# An antibody Fv against a bacterial Big-1 domain

An arginine on a β-strand, flanked by leucines and charged side chains, marks this site on a Big-1 domain-containing protein from an Actinomycetes bacterium. All structures and binding outcomes described here were computed, not measured.

Target: MLELLVALTLPFKAILHAPTHTPHVNTPWPISIRVTDRTGHPIRARLTMRLLLGGVPVGKVDNGRVYTFTGTWRERKGEEITFPAEGRGHRLTFEALVTARGRTVKLNYWVQPR

Starting Fv: VH: QVQLVQSGAEVKKPGSSVKVSCKASGYSFTYYALHWVRQAPGQGLEWMGWIAASYDKTQYNEKFKGRVTITADKSTSTAYMELSSLRSEDTAVYYCARLPDDGDYWGQGTTVTVSS VL: DIQMTQSPSSLSASVGDRVTITCKASQNIFIYVAWYQQKPGKAPKSLISSASNLQSGVPSRFSGSGSGTDFTLTISSLQPEDFATYFCQQNDGSSATFGQGTKVEIK

The predicted pose of the binder on its target:
């Protein structure tokens, strides 16, 4: 019971909001990431993001910058992720690593640009 | 049940070429890159390159550029690695692999022996 | 390419010992490192991804830590089946370079 509880419970919630799984190529894809404790209060977190192709890292978001924020993170206007035309029709993974309260979670989100 | 099944052992002379195959099953072949990794006797793991079949995209370890060609046939879910201008130091076990983030899968290995 | 340097190249330890293997990256790779175990005559097997995420079915005596350039694999209580060679591998760049390996001998 105690071991199962530790394995199933994170000390925080992390949620990725993305506009679509099928963004148009070369079009801004605005995302946000919200991190709270289990009662919904915003907490401090760290975030880094990258793109994978078949599990292989093929690009870093914002040159691999690690963001520190409290509550909700959003990209600045004009710095949103875009997908180049070479990706049209191909499945990619957007990977966000969120660290809070000493634990790291992956928020992976498949993307197939059109 | 993901499987990667490789072609059999090869004995080659210096200056020749070898082509090793890797047939994938149990997953969507075009969704994952397939890596080639070799290991000379008593030595460590050496990454050679990968292919993402859906893109026909490859990347190679710079050490092997000009000698290695990685290809795939999507209709048979099979990847190939060809190494040319073989030398004795190319004697190794050659693996194909899906490398980790959500678990790894390795072929059984193909021994290539280069002897004069 | 990102270089991965392991130390030590080999070590001898007794059953029950705590074993620590380190890996240093030539540049900051955040937590994008994996650890593999390879037993003689077999293909490698991943133990840890993203510096500290234990893979399914891997015993809890294995753990990983580190961020940036310095990474550590720890075996808290060495068992006879842990005789093997261990490799780190960077997963930050699109190349998948490995460290040179650490051979663990049980004595």
């Amino acid at each position: 019971m105690l071991e199962l509880l530790v394995a199933l419970t994170l000390p925080f919630k992390a949620i990725l909001h993305a506009p679509t799984h099928t963004p148009h190529v070369n079009t801004p894809w605005p995302i946000s990431i919200r991190v709270t404790d289990r009662t919904g209060h915003p907490i401090r977190a760290r975030l880094t993001m990258r793109l994978l192709l078949g599990g292989v890292p093929v690009g870093k978001v914002d040159n691999g910058r690690v963001y520190t924020f409290t509550g909700t993170w959003r990209e600045r206007k004009g710095e949103e992720i875009t997908f180049p035309a070479e990706g049209r029709g191909h499945r990619l993974t957007f990977e966000a690593l969120v660290t809070a309260r000493g634990r790291t979670v992956k928020l992976n989100y498949w993307v197939q640009p059109r | 049940q993901v499987q990667l099944v490789q072609s059999g052992a090869e004995v080659k002379k210096p200056g020749s070429s070898v082509k090793v195959s890797c047939k994938a099953s149990g997953y969507s072949f075009t969704y994952y890159a397939l890596h080639w990794v070799r290991q000379a006797p008593g030595q460590g793991l050496e990454w050679m390159g990968w292919i993402a079949a859906s893109y026909d995209k490859t990347q190679y370890n710079e050490k092997f550029k000009g000698r290695v060609t990685i290809t795939a046939d999507k209709s048979t879910s099979t990847a190939y690695m060809e190494l040319s201008s073989l030398r004795s130091e190319d004697t190794a076990v050659y693996y194909c692999a899906r490398l980790p983030d959500d678990g790894d899968y390795w072929g059984q290995g193909t021994t290539v022996t280069v002897s004069s | 390419d990102i270089q991965m340097t392991q130390s030590p190249s080999s070590l001898s330890a007794s059953v029950g010992d705590r074993v620590t293997i380190t890996c240093k990256a030539s540049q900051n790779i955040f937590i994008y490192v994996a650890w593999y175990q390879q037993k003689p005559g077999k293909a490698p097997k991943s133990l840890i991804s993203s510096a500290s995420n234990l893979q399914s079915g891997v015993p809890s005596r294995f753990s990983g830590s580190g961020s940036g350039t310095d990474f550590t694999l720890t075996i808290s209580s060495l068992q006879p089946e842990d005789f093997a060679t261990y490799f780190c591998q960077q997963n930050d760049g699109s190349s998948a370079t490995f460290g040179q390996g650490t051979k663990v001998e049980i004595k």

Numbering is sequential along each chain. Antibody residues are labelled heavy or light, and unlabelled residues belong to the target. Each mutant was built on the running best, initially the starting Fv, and compared with it.

## CDR-L1 beside R50

Light Y32G removed the ring that packed against that arginine, R50, and against L97. Predicted binding was far weaker, and no reliable complex emerged. Glycine probably left both target side chains uncovered.

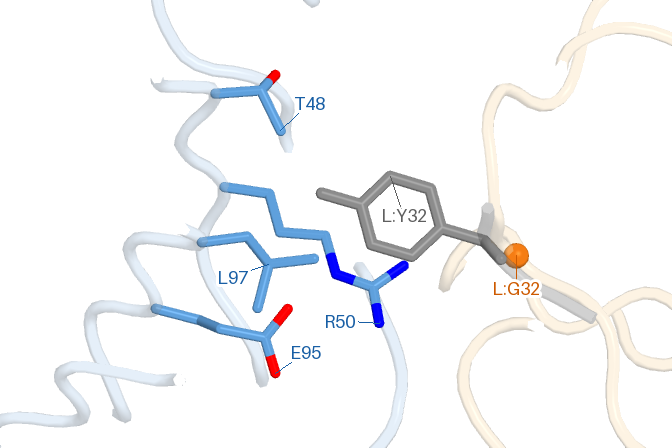
Light Y32G, laid onto the earlier pose near R50 and L97, with the old side chain gray, the new residue orange and target residues blue. Throughout, dashed lines are the polar contacts of just the one model drawn; the discussion ignores those that don't recur across predictions.

Light Y32K traded the same ring for a flexible, positive side chain. The mutant ranked far lower, with an uncertain placement. Repulsion from R50 may have compounded the lost packing.

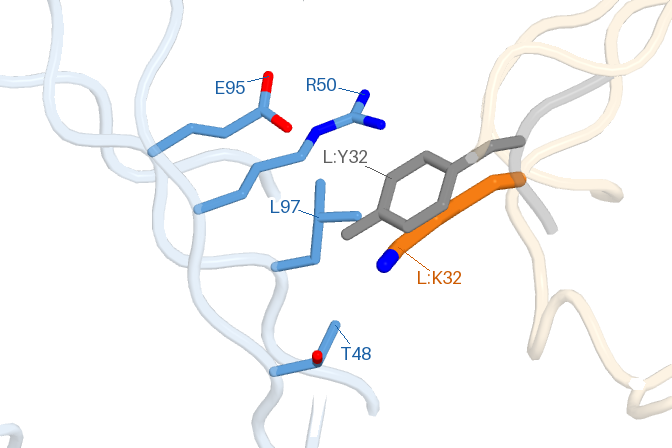
Light Y32K near T48, R50, E95 and L97.

Heavy Y32H + heavy S54H + heavy Y55Q + light Y32M changed both chains. Heavy Y32 had grazed G54, heavy S54 had grazed H90, heavy Y55 had packed against L53 and H90, and light Y32 had covered R50 and L97. Predicted binding was greatly reduced, leaving no dependable pose. Two packing rings were gone, but no single mutation could be blamed.

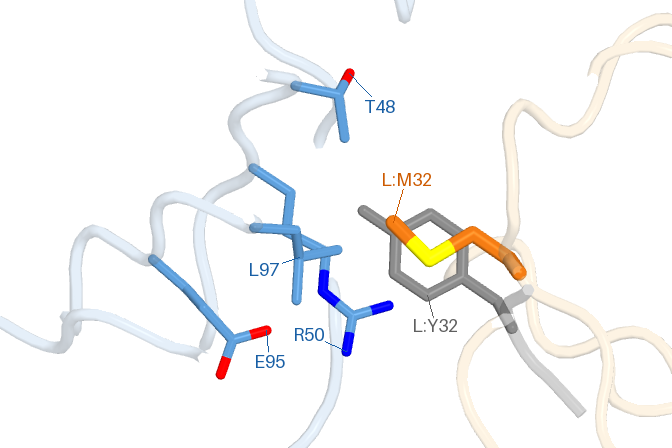
Light Y32M near T48, R50, E95 and L97.

Light Y32V put a short, branched hydrophobe in place of the ring on R50 and L97. It was predicted to impair binding severely, and the Fv could not be placed with confidence. Hydrophobicity alone seemed insufficient; tyrosine's reach and flat face probably mattered.

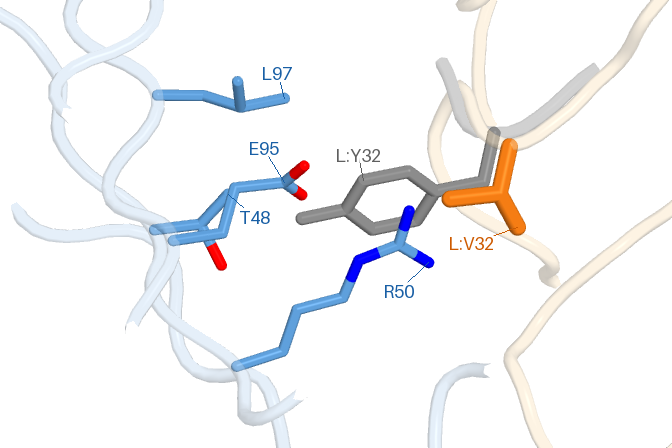
Light Y32V, laid onto the earlier pose near R50 and L97.

## The L97 and K106 patch

Light I31L + light N53F altered one residue that packed against L97 and another with no lasting target contact. Predicted binding was stronger, and this became the running best. Light L31 stayed on L97, light F53 packed against K106, and light S49 gained a hydrogen bond to K106. Light F30 moved from T48 and V66 to K60 and G64. A ring against lysine's aliphatic stem was a plausible benefit, though the mutations were not separated.

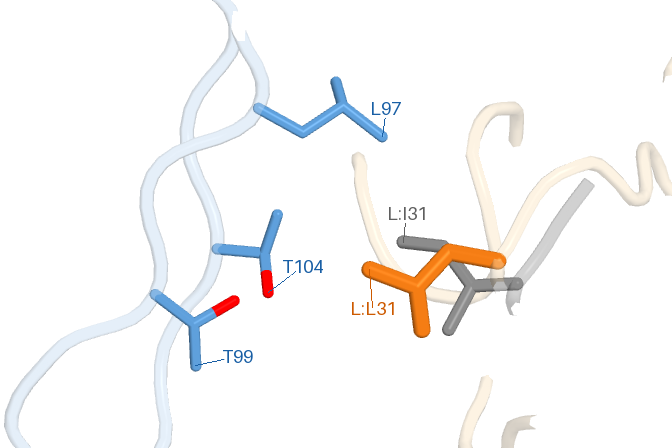
Light I31L near L97, T99 and T104.

## The heavy chain around L53

Heavy A52I enlarged a CDR-H2 residue that had no steady partner. It ranked higher and was carried forward. The isoleucine packed against L53, as heavy K57 now did too. Light S50 gained a hydrogen bond to K106, while heavy Y31 left R91. The larger hydrophobe probably filled space beside the leucine.

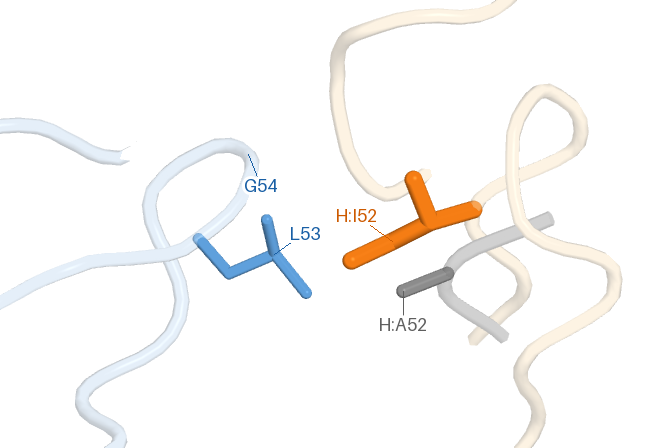
Heavy A52I near L53 and G54.

Heavy L99G removed a CDR-H3 side chain without a regular target contact. Predicted binding was essentially unchanged, so the running best stood. Glycine made no steady contact either, suggesting that this side chain contributed little to the interface.

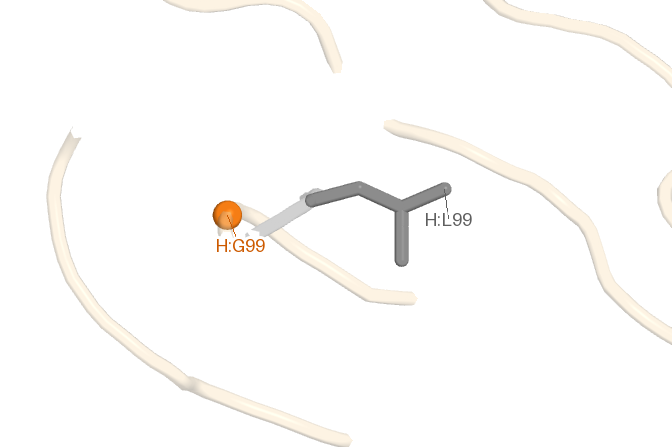
Heavy L99G, with no target residue close enough to draw.

Heavy Y55F took the hydroxyl off a tyrosine that packed against L53 and H90 and now also hydrogen-bonded to the R91 backbone. Predicted binding was weaker. Phenylalanine kept the packing but lost the bond, which probably accounted for the difference.

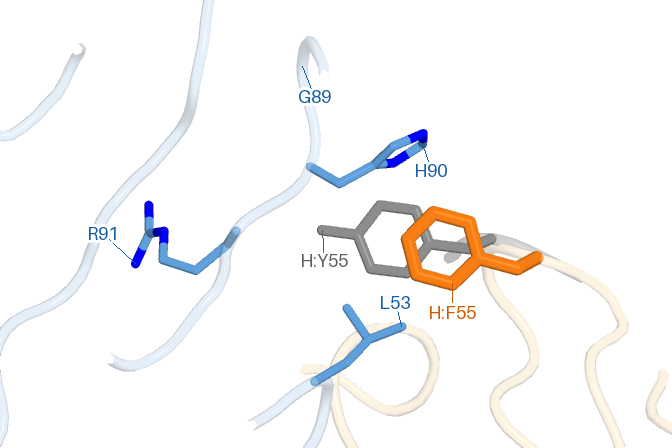
Heavy Y55F near L53, H90 and R91.

## CDR-L3 and the heavy-chain tyrosines

Heavy Y55I + light N91D replaced that tyrosine along with an asparagine whose backbone hydrogen-bonded to R50. The pair ranked about level with the running best and was not kept. Isoleucine packed against L53 and H90 without the R91 bond, and heavy K57 left L53. Light D91 kept the backbone bond and added a salt bridge to R50, so gains and losses may have cancelled.

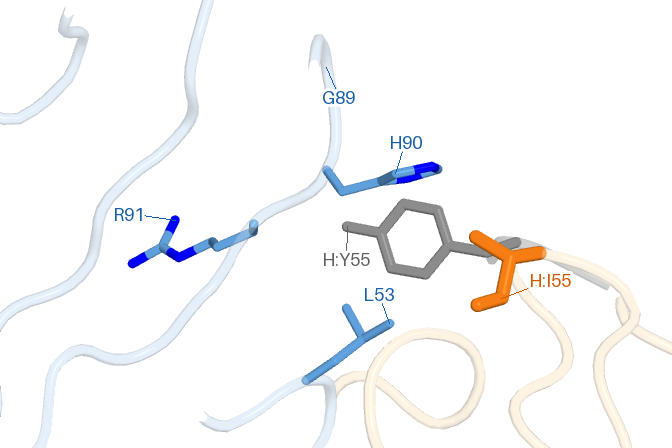
Heavy Y55I near L53, H90 and R91.

Heavy Y31D + light N91D paired the same mutation beside R50 with replacement of a tyrosine that only brushed G54. Predicted binding hardly moved, and the running best remained. Heavy D31 still brushed G54, and light D91 again formed its salt bridge. That bridge brought no evident net gain, perhaps because shedding water from charged groups is costly.

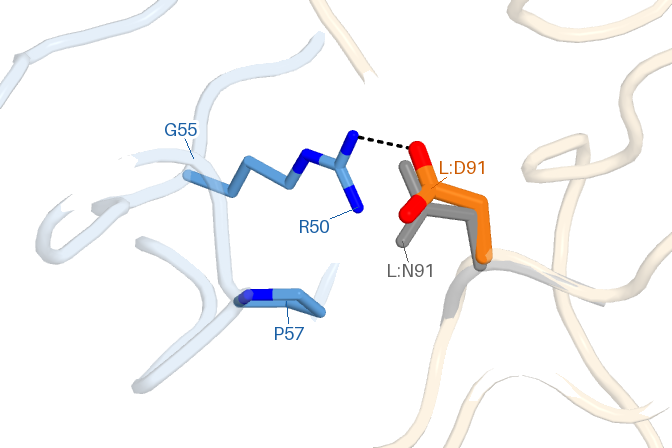
Light N91D near R50, G55 and P57.

Heavy Y55F + light N91Y removed the hydroxyl bonded to R91 and put a bulky ring at the position bonded to R50. The mutant ranked far lower and had no trustworthy pose. Heavy Y55F alone had cost less, so the added tyrosine may have crowded the space by R50.

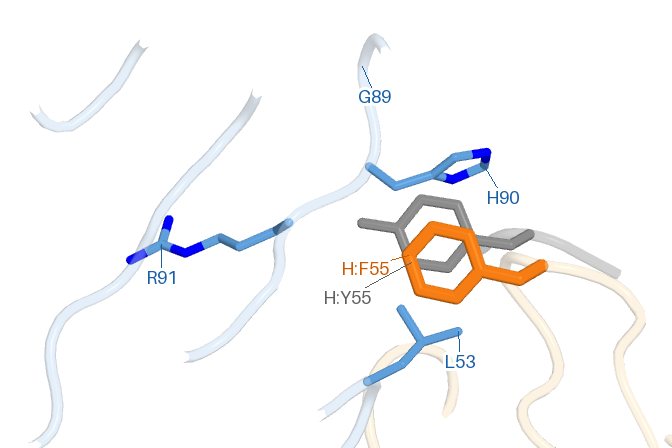
Heavy Y55F near L53, G89, H90 and R91.

## The stretch from G55 to G64

In heavy Y55I + light F30M + light V33L + light D92E, heavy Y55 had contacted L53, H90 and R91. Light F30 had packed against K60 and G64, light V33 had no steady partner, and light D92 had formed a salt bridge with K60. Predicted binding was reduced. Methionine kept the ring's partners and added T48, and glutamate kept the bridge. Heavy I52 reached V56 and light S52 bonded to the T104 backbone. The R91 bond, heavy K57's packing and light S50's bond to K106 were lost, possibly outweighing those gains.

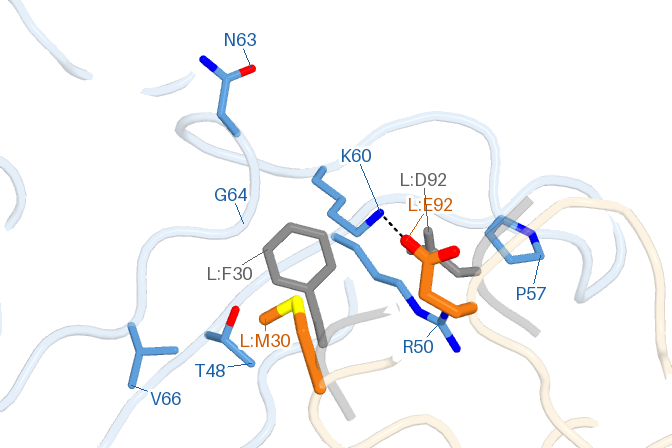
Light F30M + light D92E near T48, K60 and G64.

Light G93Y + light S94G changed two CDR-L3 residues that skimmed P57, the serine also skimming V56. The pair was predicted to impair binding. Light Y93 packed against V58, light G94 made a backbone hydrogen bond with P57, and light N91 packed against P57. These added contacts did not explain the decline.

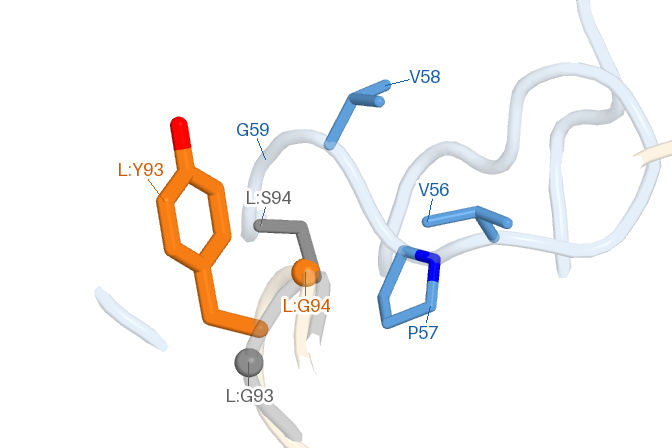
Light G93Y + light S94G near V56, P57 and V58.

Light L31I + light N91D + light G93T + light A96Y included a return to the original isoleucine. Light L31 by then only grazed T48 and L97, light N91 bonded to R50, light G93 skimmed P57, and light A96 had no steady contact. Predicted binding was improved, and all four mutations entered the running best.

Light I31 packed against L97, light D91 bridged to R50, and light T93 still only skimmed P57. Light Y96 packed against P57 and hydrogen-bonded to the G55 backbone, while heavy D101 lost a salt bridge with K106. Tyrosine suited this spot by offering both a ring for proline and a hydroxyl for exposed backbone, although its contribution was not isolated.

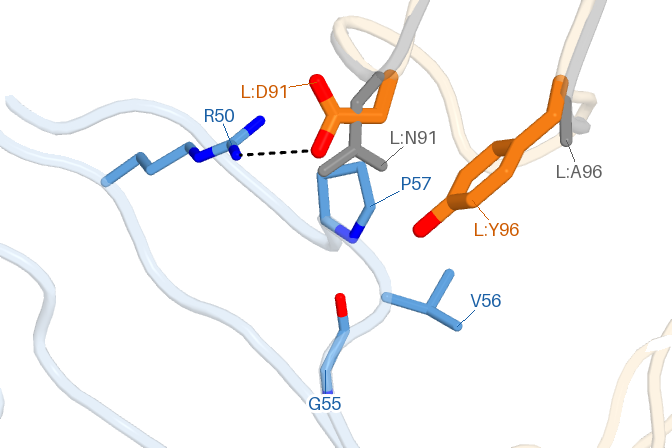
Light N91D + light A96Y near R50, G55 and P57.

## Packing across both chains

Heavy K57V + light F30W + light Y32M + light S52D replaced, respectively, residues packing against L53, against K60 and G64, and against R50 and K60, plus a serine hydrogen-bonded to T104. Predicted binding was much weaker. Valine lost L53, tryptophan lay on V66, methionine packed against R50 and L97, and aspartate bonded to both the side chain and backbone of T104. Light Y96 lost its G55 bond. The result fitted a need for light Y32's ring, but the other mutations could have contributed.

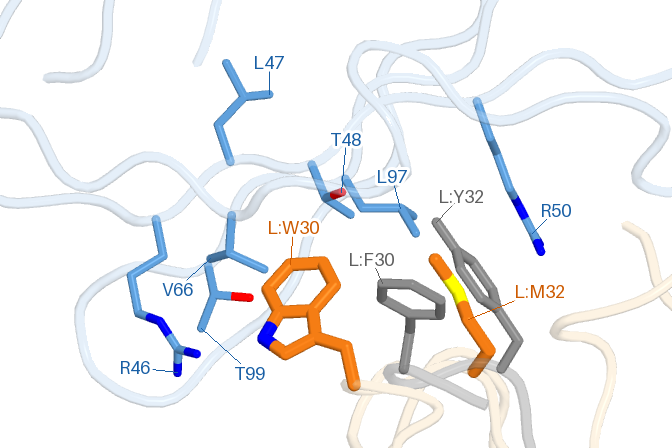
Light F30W + light Y32M near R50, V66 and L97.

Heavy I52P + light Y96G exchanged the isoleucine on L53 and the tyrosine contacting G55 and P57. It ranked far lower. Proline still packed against L53, but glycine had no steady contact and the pose shifted. Heavy Y31 engaged R91 and heavy W50 reached V58, while heavy Y55's bond to R91, heavy K57's packing and heavy D101's bond to K106 disappeared. The missing ring, a constrained CDR-H2 backbone, or both may have unsettled the fit.

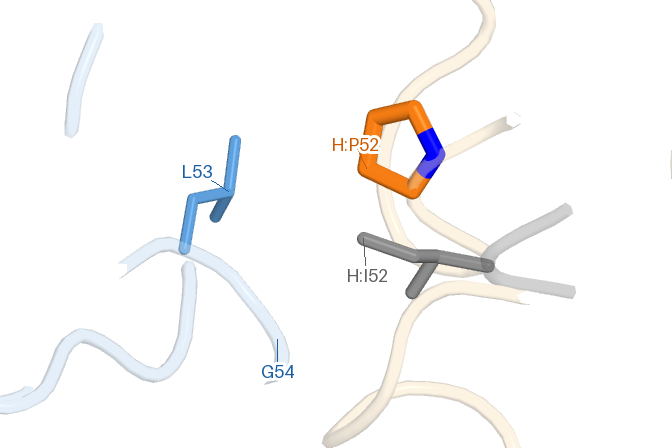
Heavy I52P near L53 and G54.

Heavy K57I + heavy D101T changed the lysine on L53 and an aspartate that packed against G55, hydrogen-bonded to N108 and, through backbone, to K106, and sat near the like-charged E95. Predicted binding was about the same, and neither mutation was kept. Isoleucine only brushed L53 and H90, and threonine retained just the K106 bond. Relief of repulsion from E95 may have offset the lost contacts.

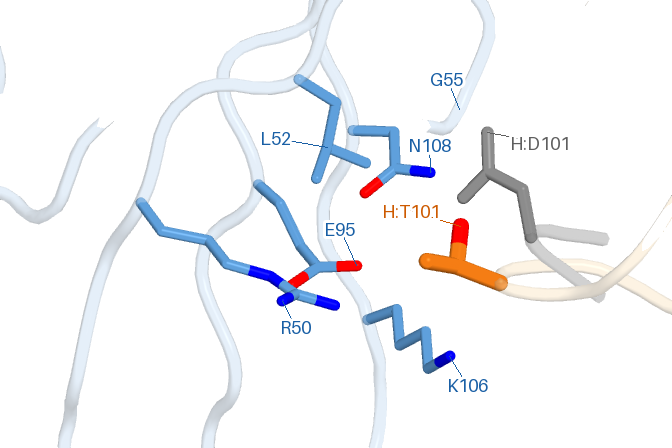
Heavy D101T near G55, E95, K106 and N108.

## What the site favors

The best design overall carried heavy A52I + light N53F + light N91D + light G93T + light A96Y, with light I31 restored. Its modelled interface was confident, and its predicted binding was far stronger than that of the starting Fv.

Final Fv: VH: QVQLVQSGAEVKKPGSSVKVSCKASGYSFTYYALHWVRQAPGQGLEWMGWIIASYDKTQYNEKFKGRVTITADKSTSTAYMELSSLRSEDTAVYYCARLPDDGDYWGQGTTVTVSS VL: DIQMTQSPSSLSASVGDRVTITCKASQNIFIYVAWYQQKPGKAPKSLISSASFLQSGVPSRFSGSGSGTDFTLTISSLQPEDFATYFCQQDDTSSYTFGQGTKVEIK

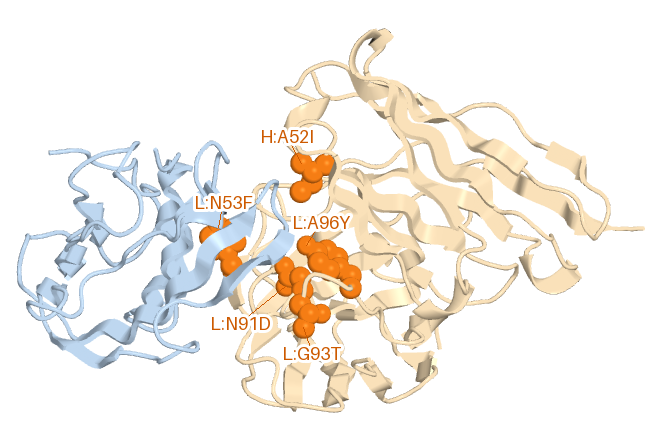
The final complex, with the target pale blue, the Fv pale orange and side chains that differ from the start as orange spheres.

The predictions favored tyrosine at light 32 against R50, a larger hydrophobe at heavy 52 against L53, and tyrosine at heavy 55, whose hydroxyl reached the R91 backbone. As parts of combinations, they also favored phenylalanine at light 53 along T104, V105 and K106, and tyrosine at light 96 against G55 and P57. Aspartates at light 91 and 92 complemented R50 and K60, though the R50 bridge showed no clear benefit of its own. Heavy W50 on V56, heavy A33's backbone bond to G54 and an aliphatic residue at light 31 beside L97 supported the interface.

The predictions argued against glycine, valine or lysine at light 32 and phenylalanine at heavy 55. With less certainty, because other mutations accompanied them, they also disfavored methionine at light 32, a bulky ring at light 91 or 93, proline at heavy 52 and glycine at light 96.